The target is an ABC-type Fe3+-hydroxamate transport system substrate-binding protein from Armatimonas, possibly just one domain of it. Its site is mostly loops, with some helix and strand, and the binder is an antibody Fv. Every structure and binding outcome here is a computational prediction, not a measurement.

Target: MISETLGAVAAAITAAWEPTAKKTAAQESRPRTLVLAAVNPPRTLGLWERELLIAAGATGLANPEAHDLTAAELTAFAPEVIVIVGEDTEGLTELEGWFALPAVTEHEVYLVEPAYISEVGEGLAEAARVLATILHPDIFTQMLPSFSVQLAPLELFTPPSPDDAESDG

Starting design: VH: EVQLVESGGGLVQPGGSLRLSCAASGYTFSGYLMNWVRQAPGKGLEWVGWIRRLRGQRTYAADFKRRFTFSLDTSKSTAYLQMNSLRAEDTAVYYCAKDNFIIIGGTNALDVWGQGTLVTVSS VL: DIQLTQSPSSLSASVGDRVTITCSASQDIDEYLNWYQQKPGKAPKVLIYFADRLQSGVPSRFSGSGSGTDFTLTISSLQPEDFATYYCQQGDEYPLTFGQGTKVEIK

Backbone model:
């Protein structure tokens, strides 16, 4: 029963993402993309992450299972795009090497509403298109649901100056 | 605040080449698209295409694919439009403009424009 | 390509008048329609995006409406600085396209 329920969900998810996956299949550019389900400590999504990133035309981590990330793993993967589930970004700028990550220097860090990426429901059917629009705007020009995606707050991209950072100190 | 300044326009003969520049301040070419739009004298607006910093992604309106090439120099915060095999009908003011990416899914509204640079293709 | 047809091509109006400009798309573009104002010798300036959303810093006398194929820009009480050419632009699919423009002139 549990196995059959998961199979039905997997089949429905795969069917919902197929139109997006067909459009992204021809894309040679597949940006390294990291999905964070939590930020303190940073933790990957897992679940359908691999299938989602493939459908969206992205390159994901080798380990698709949910796990806590180390600074070394982040640096080695060198993500070009980071997607954060929800709005919590506390502590990310304190990770060693955060400001050197390509996604951070390129200002490619986004917040995605949980309903559109991590929660089973109608929004999850849109997940591949949401991510594909971020990654491949030349293919996906149509409007996504209002406020499903935001650019991350500017503070994530701006290293504190020595004066700013140490005044608390 | 974001500011865009085009330069490099001028007089060129048919068949010639010209490179336009778009210098940006307050804008890092992050997840936004840098668009080029032209306007022939006394005419309407025509979209040329865009370039994005992420992996140099770019797209062109069909009429320009073969003759125009976009590039970026991120160290100078500058986008370039290389125009080759110029024709009289390429005479226009050329604008760079950034999109409004906050509304994901391609409103493709162009919310900041440069002042434009005039290209005149004439014998 | 999506064709946008503006009506009228030009109009004359007095300060204080209510002005209405329409834009018709050759296919359904949902709400992916933006409006721009352009004064002679200047770059266009976005007024309205997503059919009815007012750009920051634009006076509230400007408003937009419509969905699908038919869209309207309204200036509720025309001011001297509003004499300009207005363009609609669709963002539904590439290539991005603009209407031919509507010139608003002083009567």
């Amino acid at each position: 029963m549990i196995s059959e329920t998961l199979g039905a969900v997997a089949a429905a998810i795969t069917a919902a993402w197929e139109p997006t996956a067909k459009k992204t299949a021809a894309q040679e550019s597949r940006p390294r993309t990291l999905v964070l389900a939590a930020v303190n400590p940073p933790r990957t999504l897992g679940l359908w992450e691999r299938e989602l990133l493939i459908a969206a035309g992205a390159t994901g981590l080798a380990n698709p299972e949910a796990h806590d990330l180390t600074a070394a793993e982040l640096t080695a993967f060198a993500p070009e795009v980071i997607v954060i589930v929800g709005e919590d970004t506390e502590g990310l700028t304190e990770l060693e090497g955060w400001f050197a990550l390509p996604a951070v220097t390129e200002h490619e860090v986004y917040l995605v509403e949980p309903a559109y990426i991590s929660e089973v429901g109608e929004g999850l059917a849109e997940a591949a298109r949401v991510l594909a629009t971020i990654l491949h705007p030349d293919i996906f020009t149509q409007m996504l649901p209002s406020f499903s995606v935001q650019l991350a707050p500017l503070e994530l991209f701006t290293p504190p100056s020595p004066d700013d950072a140490e005044s608390d100190g | 605040e974001v500011q865009l300044v085009e330069s490099g326009g001028g007089l060129v003969q048919p068949g010639g080449s010209l490179r336009l520049s778009c210098a940006a301040s307050g804008y890092t070419f992050s997840g936004y698209l840098m668009n080029w739009v032209r306007q022939a004298p006394g005419k309407g607006l025509e979209w040329v295409g865009w370039i994005r910093r992420l992996r140099g992604q770019r797209t062109y309106a069909a009429d320009f694919k073969r003759r125009f090439t976009f590039s970026l120099d991120t160290s100078k915060s500058t986008a370039y439009l290389q125009m080759n095999s110029l024709r009289a009908e390429d005479t226009a003011v050329y604008y760079c403009a950034k999109d409004n990416f906050i509304i994901i899914g391609g409103t493709n509204a162009l919310d900041v424009w440069g002042q434009g640079t005039l290209v005149t293709v004439s014998s | 390509d999506i064709q946008l047809t503006q009506s009228p091509s030009s109009l004359s109006a007095s300060v204080g008048d209510r002005v209405t400009i329409t834009c018709s798309a050759s296919q359904d573009i949902d709400e992916y329609l933006n409006w721009y104002q352009q004064k002679p010798g200047k770059a266009p300036k976005v007024l309205i995006y997503f059919a009815d959303r007012l750009q920051s810093g634009v006076p509230s006398r400007f408003s937009g409406s419509g969905s699908g194929t038919d869209f309207t820009l309204t200036i509720s009480s025309l001011q001297p600085e509003d004499f300009a050419t207005y363009y609609c632009q669709q963002g539904d699919e590439y290539p991005l396209t603009f209407g031919q423009g509507t010139k608003v002139e002083i009567k």

Numbering runs sequentially along each chain. Each candidate is made from, and compared with, the best design so far, called the reference.

## Candidate 1

Does binding get better or worse with light-chain Y32I and Y94L? Worse, the prediction says. Position 32 loses its packing on target Q142 and its hydrogen bond to the M143 backbone, while position 94 keeps target T141 but loses D138. Smaller side chains without hydroxyls seem to suit this loop less well.

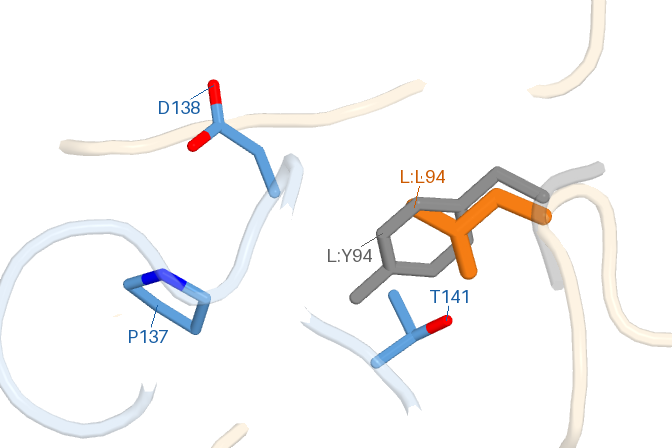
Light-chain Y94L beside target P137, D138 and T141, with old side chains gray, new ones orange and target residues blue throughout the close-ups. Throughout, dashed lines are the polar contacts of just the one model drawn; some don't hold up in repeat predictions, and the text doesn't count them.

## Candidate 2

How does the heavy-chain R55G variant compare? It is predicted to bind more weakly than the reference. The arginine lies against target P31 and forms a salt bridge with E80. Glycine does neither, which probably outweighs any relief from repulsion by target R32.

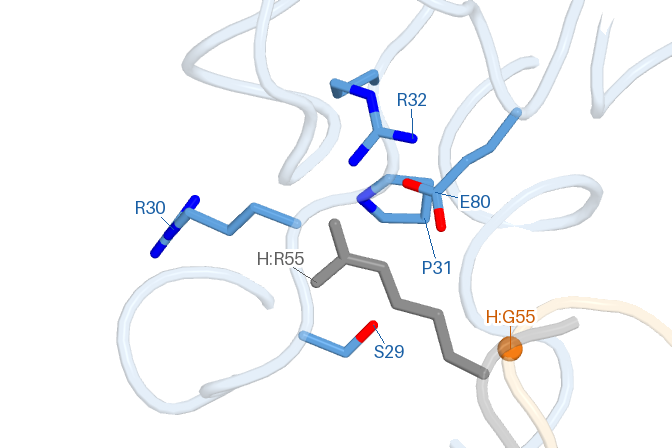
Heavy-chain R55G with target S29, R30, P31, R32 and E80.

## Candidate 3

Is the design a worse binder after heavy-chain I104T? No, it is predicted to bind better, and becomes the reference. In CDR-H3, the isoleucine has no lasting target contact, and the smaller, polar threonine only grazes target M143. Heavy-chain L54 gains packing on target E80, but these contacts hardly explain the improvement.

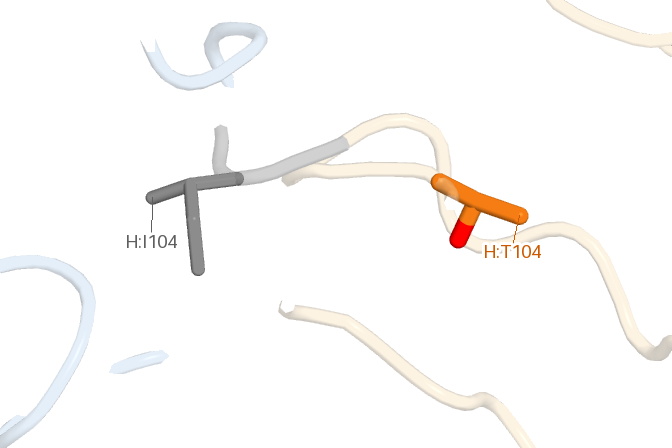
Heavy-chain I104T, with the old binder overlaid on the new pose and no target residue near enough to draw.

## Candidate 4

Are heavy-chain R53A and F101H with light-chain G91S a gain or a loss? A loss, as modelled. Alanine gives up target E106, and histidine loses the phenylalanine's faint contacts around target I134. The serine's backbone hydrogen-bonds to target T141, but the whole pose shifts, so no single substitution can be blamed.

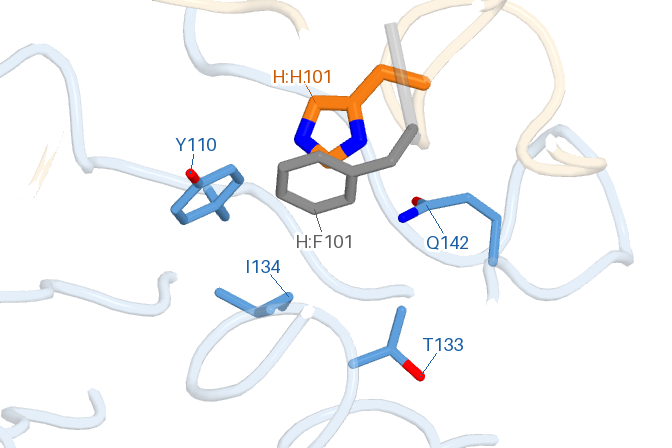
Heavy-chain F101H with target Y110, T133, I134 and Q142.

## Candidate 5

Do heavy-chain R52I and F101H hurt binding? Yes, severely, in the prediction. The arginine in CDR-H2 forms a salt bridge with target E108 and hydrogen bonds to Y110 and the backbones of I134 and L135. Isoleucine can make none of these, a likely cost, though the histidine also loses touch with the target.

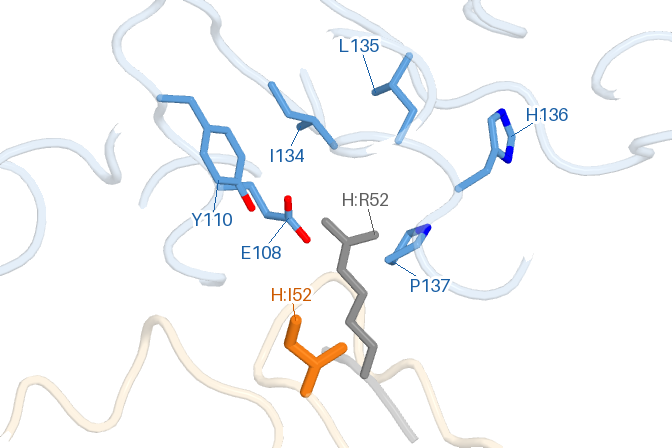
Heavy-chain R52I with target E108, Y110 and I134 through P137.

## Candidate 6

Is binding better or worse with heavy-chain R52H and G105L? Far worse, by prediction. No reliable pose emerges, so the new contacts are unknown. Histidine is shorter than arginine and mostly uncharged, while leucine adds bulk where glycine skims target M143 and L144. Either could be responsible.

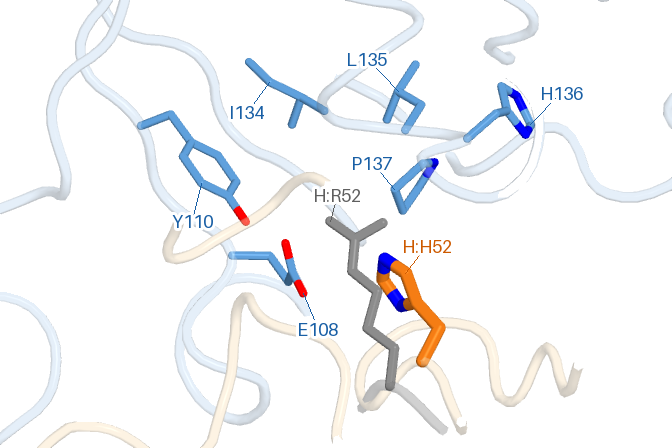
Heavy-chain R52H overlaid on the earlier pose, with target E108, Y110 and I134 through P137.

## Candidate 7

How does the variant with heavy-chain F29L and light-chain Y32L and Y94T bind? Much more weakly than the reference, as computed. Replacing the tyrosines removes hydrogen bonds to the target backbone at M143 and P137 and loosens contact with D138. Heavy-chain position 29 also loses a slight contact with target H107. The tyrosines again look useful, though neither is tested separately here.

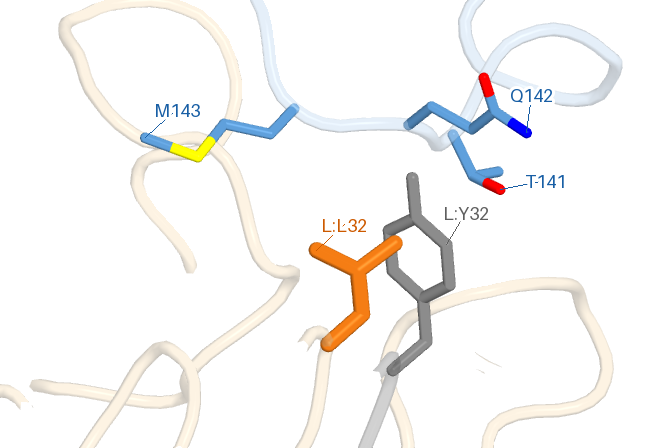
Light-chain Y32L with target T141, Q142 and M143.

## Candidate 8

Is the binder worse after heavy-chain R52K and T107S with light-chain Y49P? Yes, its predicted binding is far worse. Lysine keeps the bonds to target E108 and I134 but misses Y110 and L135, suggesting that charge alone cannot replace arginine's branched hydrogen-bond donors. However, the serine also loses target M143, and the proline, though away from the target, may strain the framework.

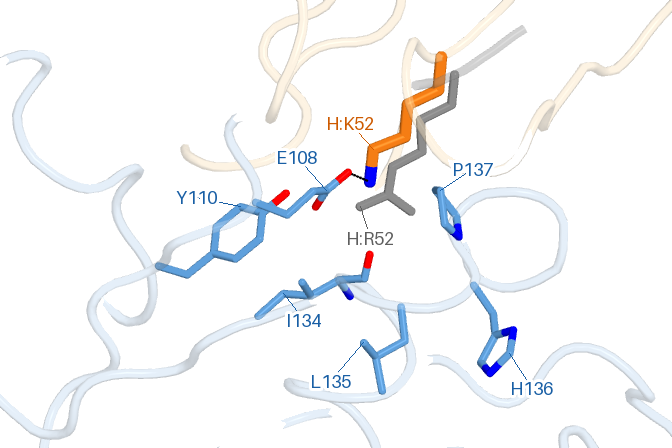
Heavy-chain R52K with target E108, Y110 and I134 through P137.

## Candidate 9

Is light-chain D92Y a gain or a loss? The prediction makes it a wash, so the aspartate stays. A backbone hydrogen bond to target T141 gives way to one with M143, plus packing on Q142, while a few heavy-chain contacts fade. Bonding through the backbone may explain why such different side chains serve.

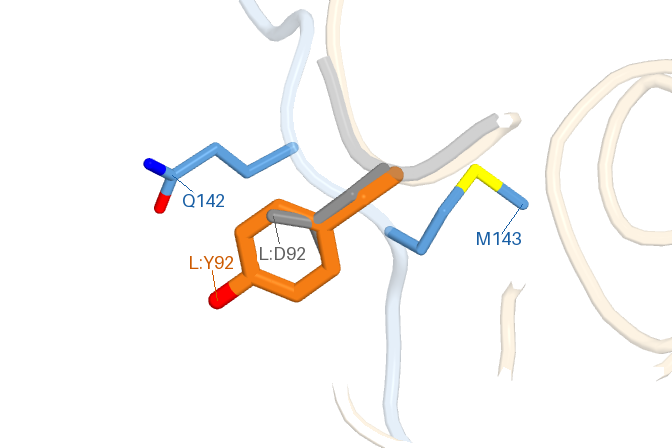
Light-chain D92Y with target Q142 and M143, the old binder overlaid on the new pose.

## Candidate 10

Do heavy-chain S30G, R53K and N108R hurt binding? No, they are predicted to help, and all three enter the reference. Lysine adds a salt bridge to the packing on target E106, a natural match of charges. Glycine trades packing on target H107 for looser contact, and the new arginine brushes target P137 and T141. The credit belongs to the set.

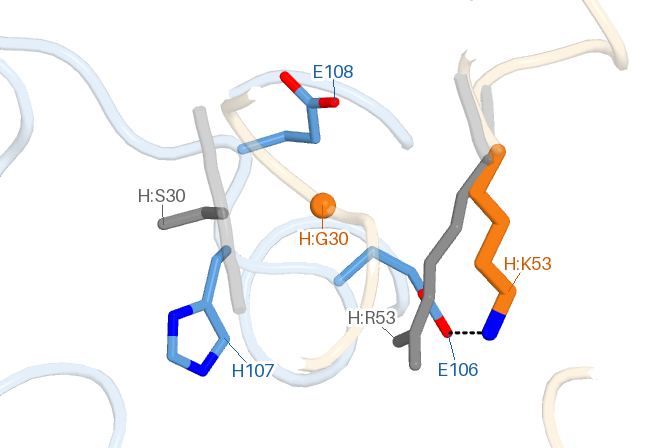
Heavy-chain S30G and R53K with target E106, H107 and E108, the old binder overlaid on the new pose.

## Candidate 11

Does binding get better or worse with heavy-chain W50H and R52L? Far worse, as modelled. Histidine only skims target P137 and D138, where the broader tryptophan rests firmly. Leucine keeps target P137 but cannot bond to E108 or the I134 backbone. The salt bridge from heavy-chain R55 to target E80 also disappears, suggesting a wider loosening of CDR-H2.

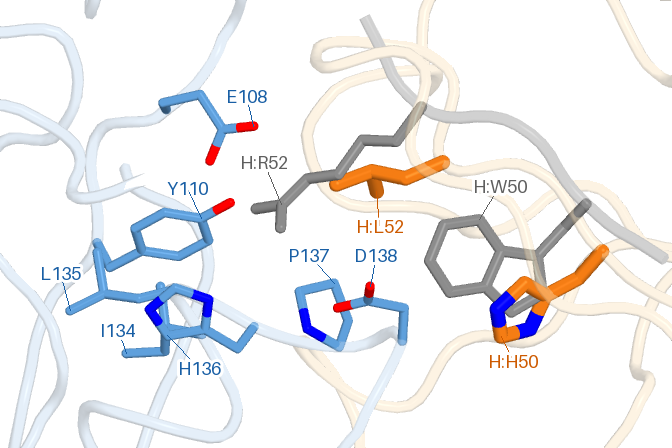
Heavy-chain R52L and W50H with target E108, Y110, I134, L135, H136, P137 and D138.

## Candidate 12

How does the light-chain Y32W variant compare? It is predicted to bind about as the reference does, and is not kept. Tryptophan loses the hydrogen bond to the target M143 backbone but lies against Q142 and L144, while light-chain F50 gains target P145. Extra packing plausibly offsets the missing bond.

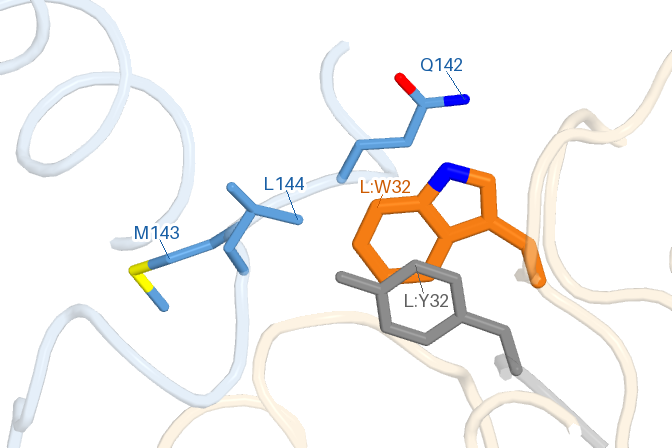
Light-chain Y32W with target Q142, M143 and L144.

## Candidate 13

Is the binder worse after heavy-chain T104Y and light-chain G91T? No, predicted binding is about the same, and the reference stands. Both positions stay peripheral, the first near target F147 and the second near T141, which may be why larger side chains fit. Heavy-chain R108 gains a hydrogen bond to the target T141 backbone without evident net benefit.

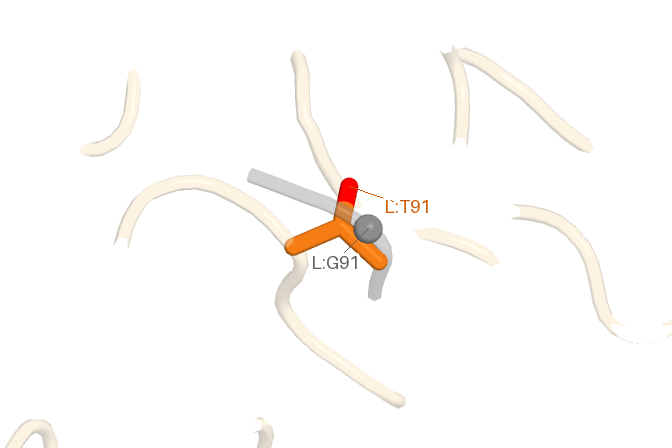
Light-chain G91T, with no target residue near enough to draw.

## Candidate 14

Are heavy-chain T104E and R108Y with light-chain G91L a gain or a loss? A predicted loss. Tyrosine settles against target M143 in place of the arginine's faint contacts, while glutamate only grazes target Q150 and leucine target T141. The contacts do not explain the decline, though the binder does lose a positive charge and gain a negative one.

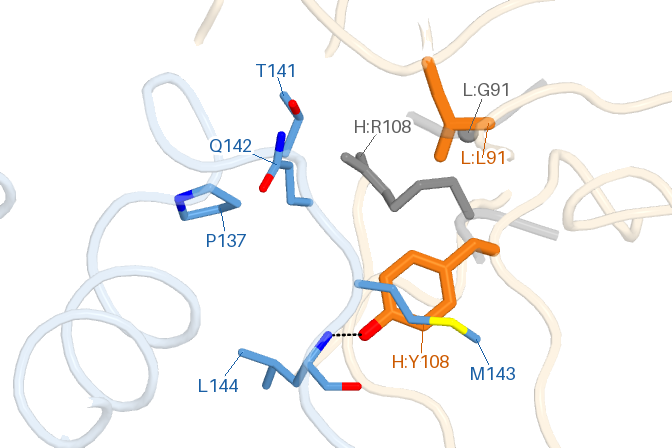
Heavy-chain R108Y and light-chain G91L with target P137 and T141 through L144.

## Candidate 15

Do heavy-chain D99G and G106W hurt binding? No, the prediction is that they help, and both are carried forward. Position 99 has no lasting target contact either way, and tryptophan only brushes target M143 and V149. The effect may be indirect: heavy-chain R108 now meets target M143 and the T141 backbone, and light-chain Y32 bonds to the target L144 backbone, although some other contacts lapse.

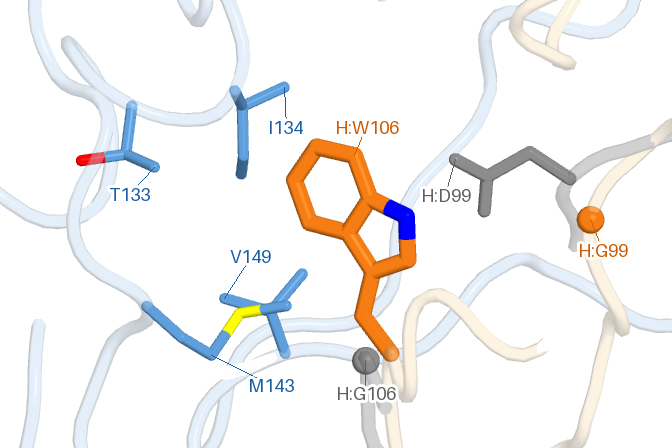
Heavy-chain G106W and D99G with target T133, I134, M143 and V149, the old binder overlaid on the new pose.

## Candidate 16

Is binding better or worse with heavy-chain R52V and T59N plus light-chain F50W? Far worse, the prediction indicates, with no dependable pose to inspect. Valine cannot supply the arginine's polar bonds, a plausible cause. Yet changes to the threonine near target D138 and the phenylalanine against target F147 could also contribute.

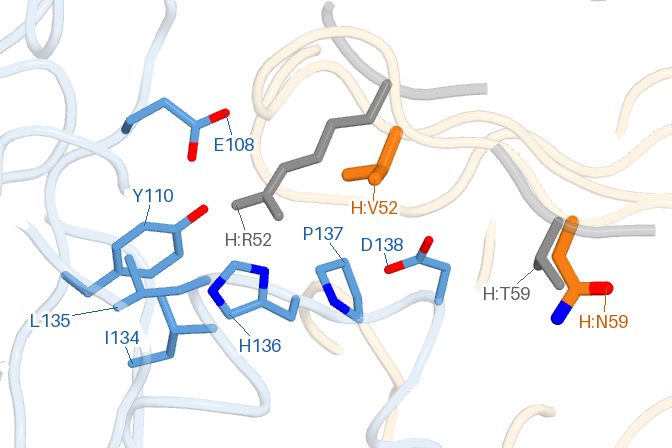
Heavy-chain R52V and T59N with target E108, Y110 and I134 through D138.

## What the target wants

Candidate 15 is the best design overall, with a confidently modelled interface and far better predicted binding than the start. It carries heavy-chain S30G, R53K, D99G, I104T, G106W and N108R.

Final design: VH: EVQLVESGGGLVQPGGSLRLSCAASGYTFGGYLMNWVRQAPGKGLEWVGWIRKLRGQRTYAADFKRRFTFSLDTSKSTAYLQMNSLRAEDTAVYYCAKGNFIITGWTRALDVWGQGTLVTVSS VL: DIQLTQSPSSLSASVGDRVTITCSASQDIDEYLNWYQQKPGKAPKVLIYFADRLQSGVPSRFSGSGSGTDFTLTISSLQPEDFATYYCQQGDEYPLTFGQGTKVEIK

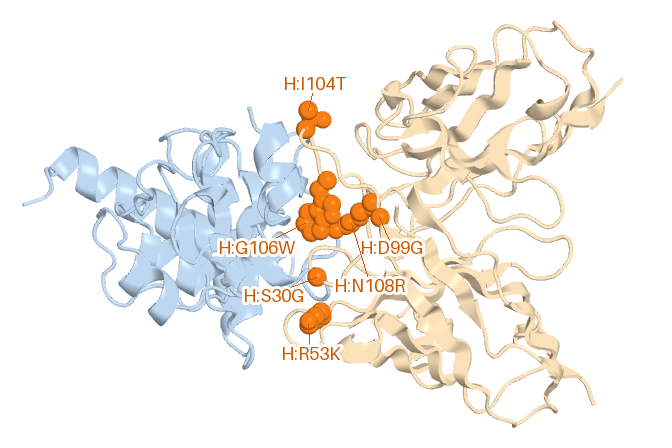
The final complex, with the target pale blue, the binder pale orange and side chains that differ from the start as orange spheres.

The predictions favor a positively charged CDR-H2. Heavy-chain R52 pairs with target E108 and bonds to Y110 and the I134 and L135 backbones, while heavy-chain K53 and R55 meet target E106 and E80. Around them, heavy-chain W50 covers target P137 and D138, and heavy-chain L54 gives nonpolar packing on target P31 and V81.

Along target T141 to F147, they favor aromatics and backbone hydrogen bonds: tyrosine or tryptophan at light-chain 32, with light-chain F50, light-chain Y94 and heavy-chain R108 alongside. Light-chain 92 accepts aspartate or tyrosine.

They argue against glycine at heavy-chain 55 and against replacing both light-chain tyrosines, 32 and 94, with smaller residues. Above all, they favor leaving heavy-chain R52 in place: every candidate replacing it, even with lysine, is predicted to bind far worse, though each carries other substitutions too.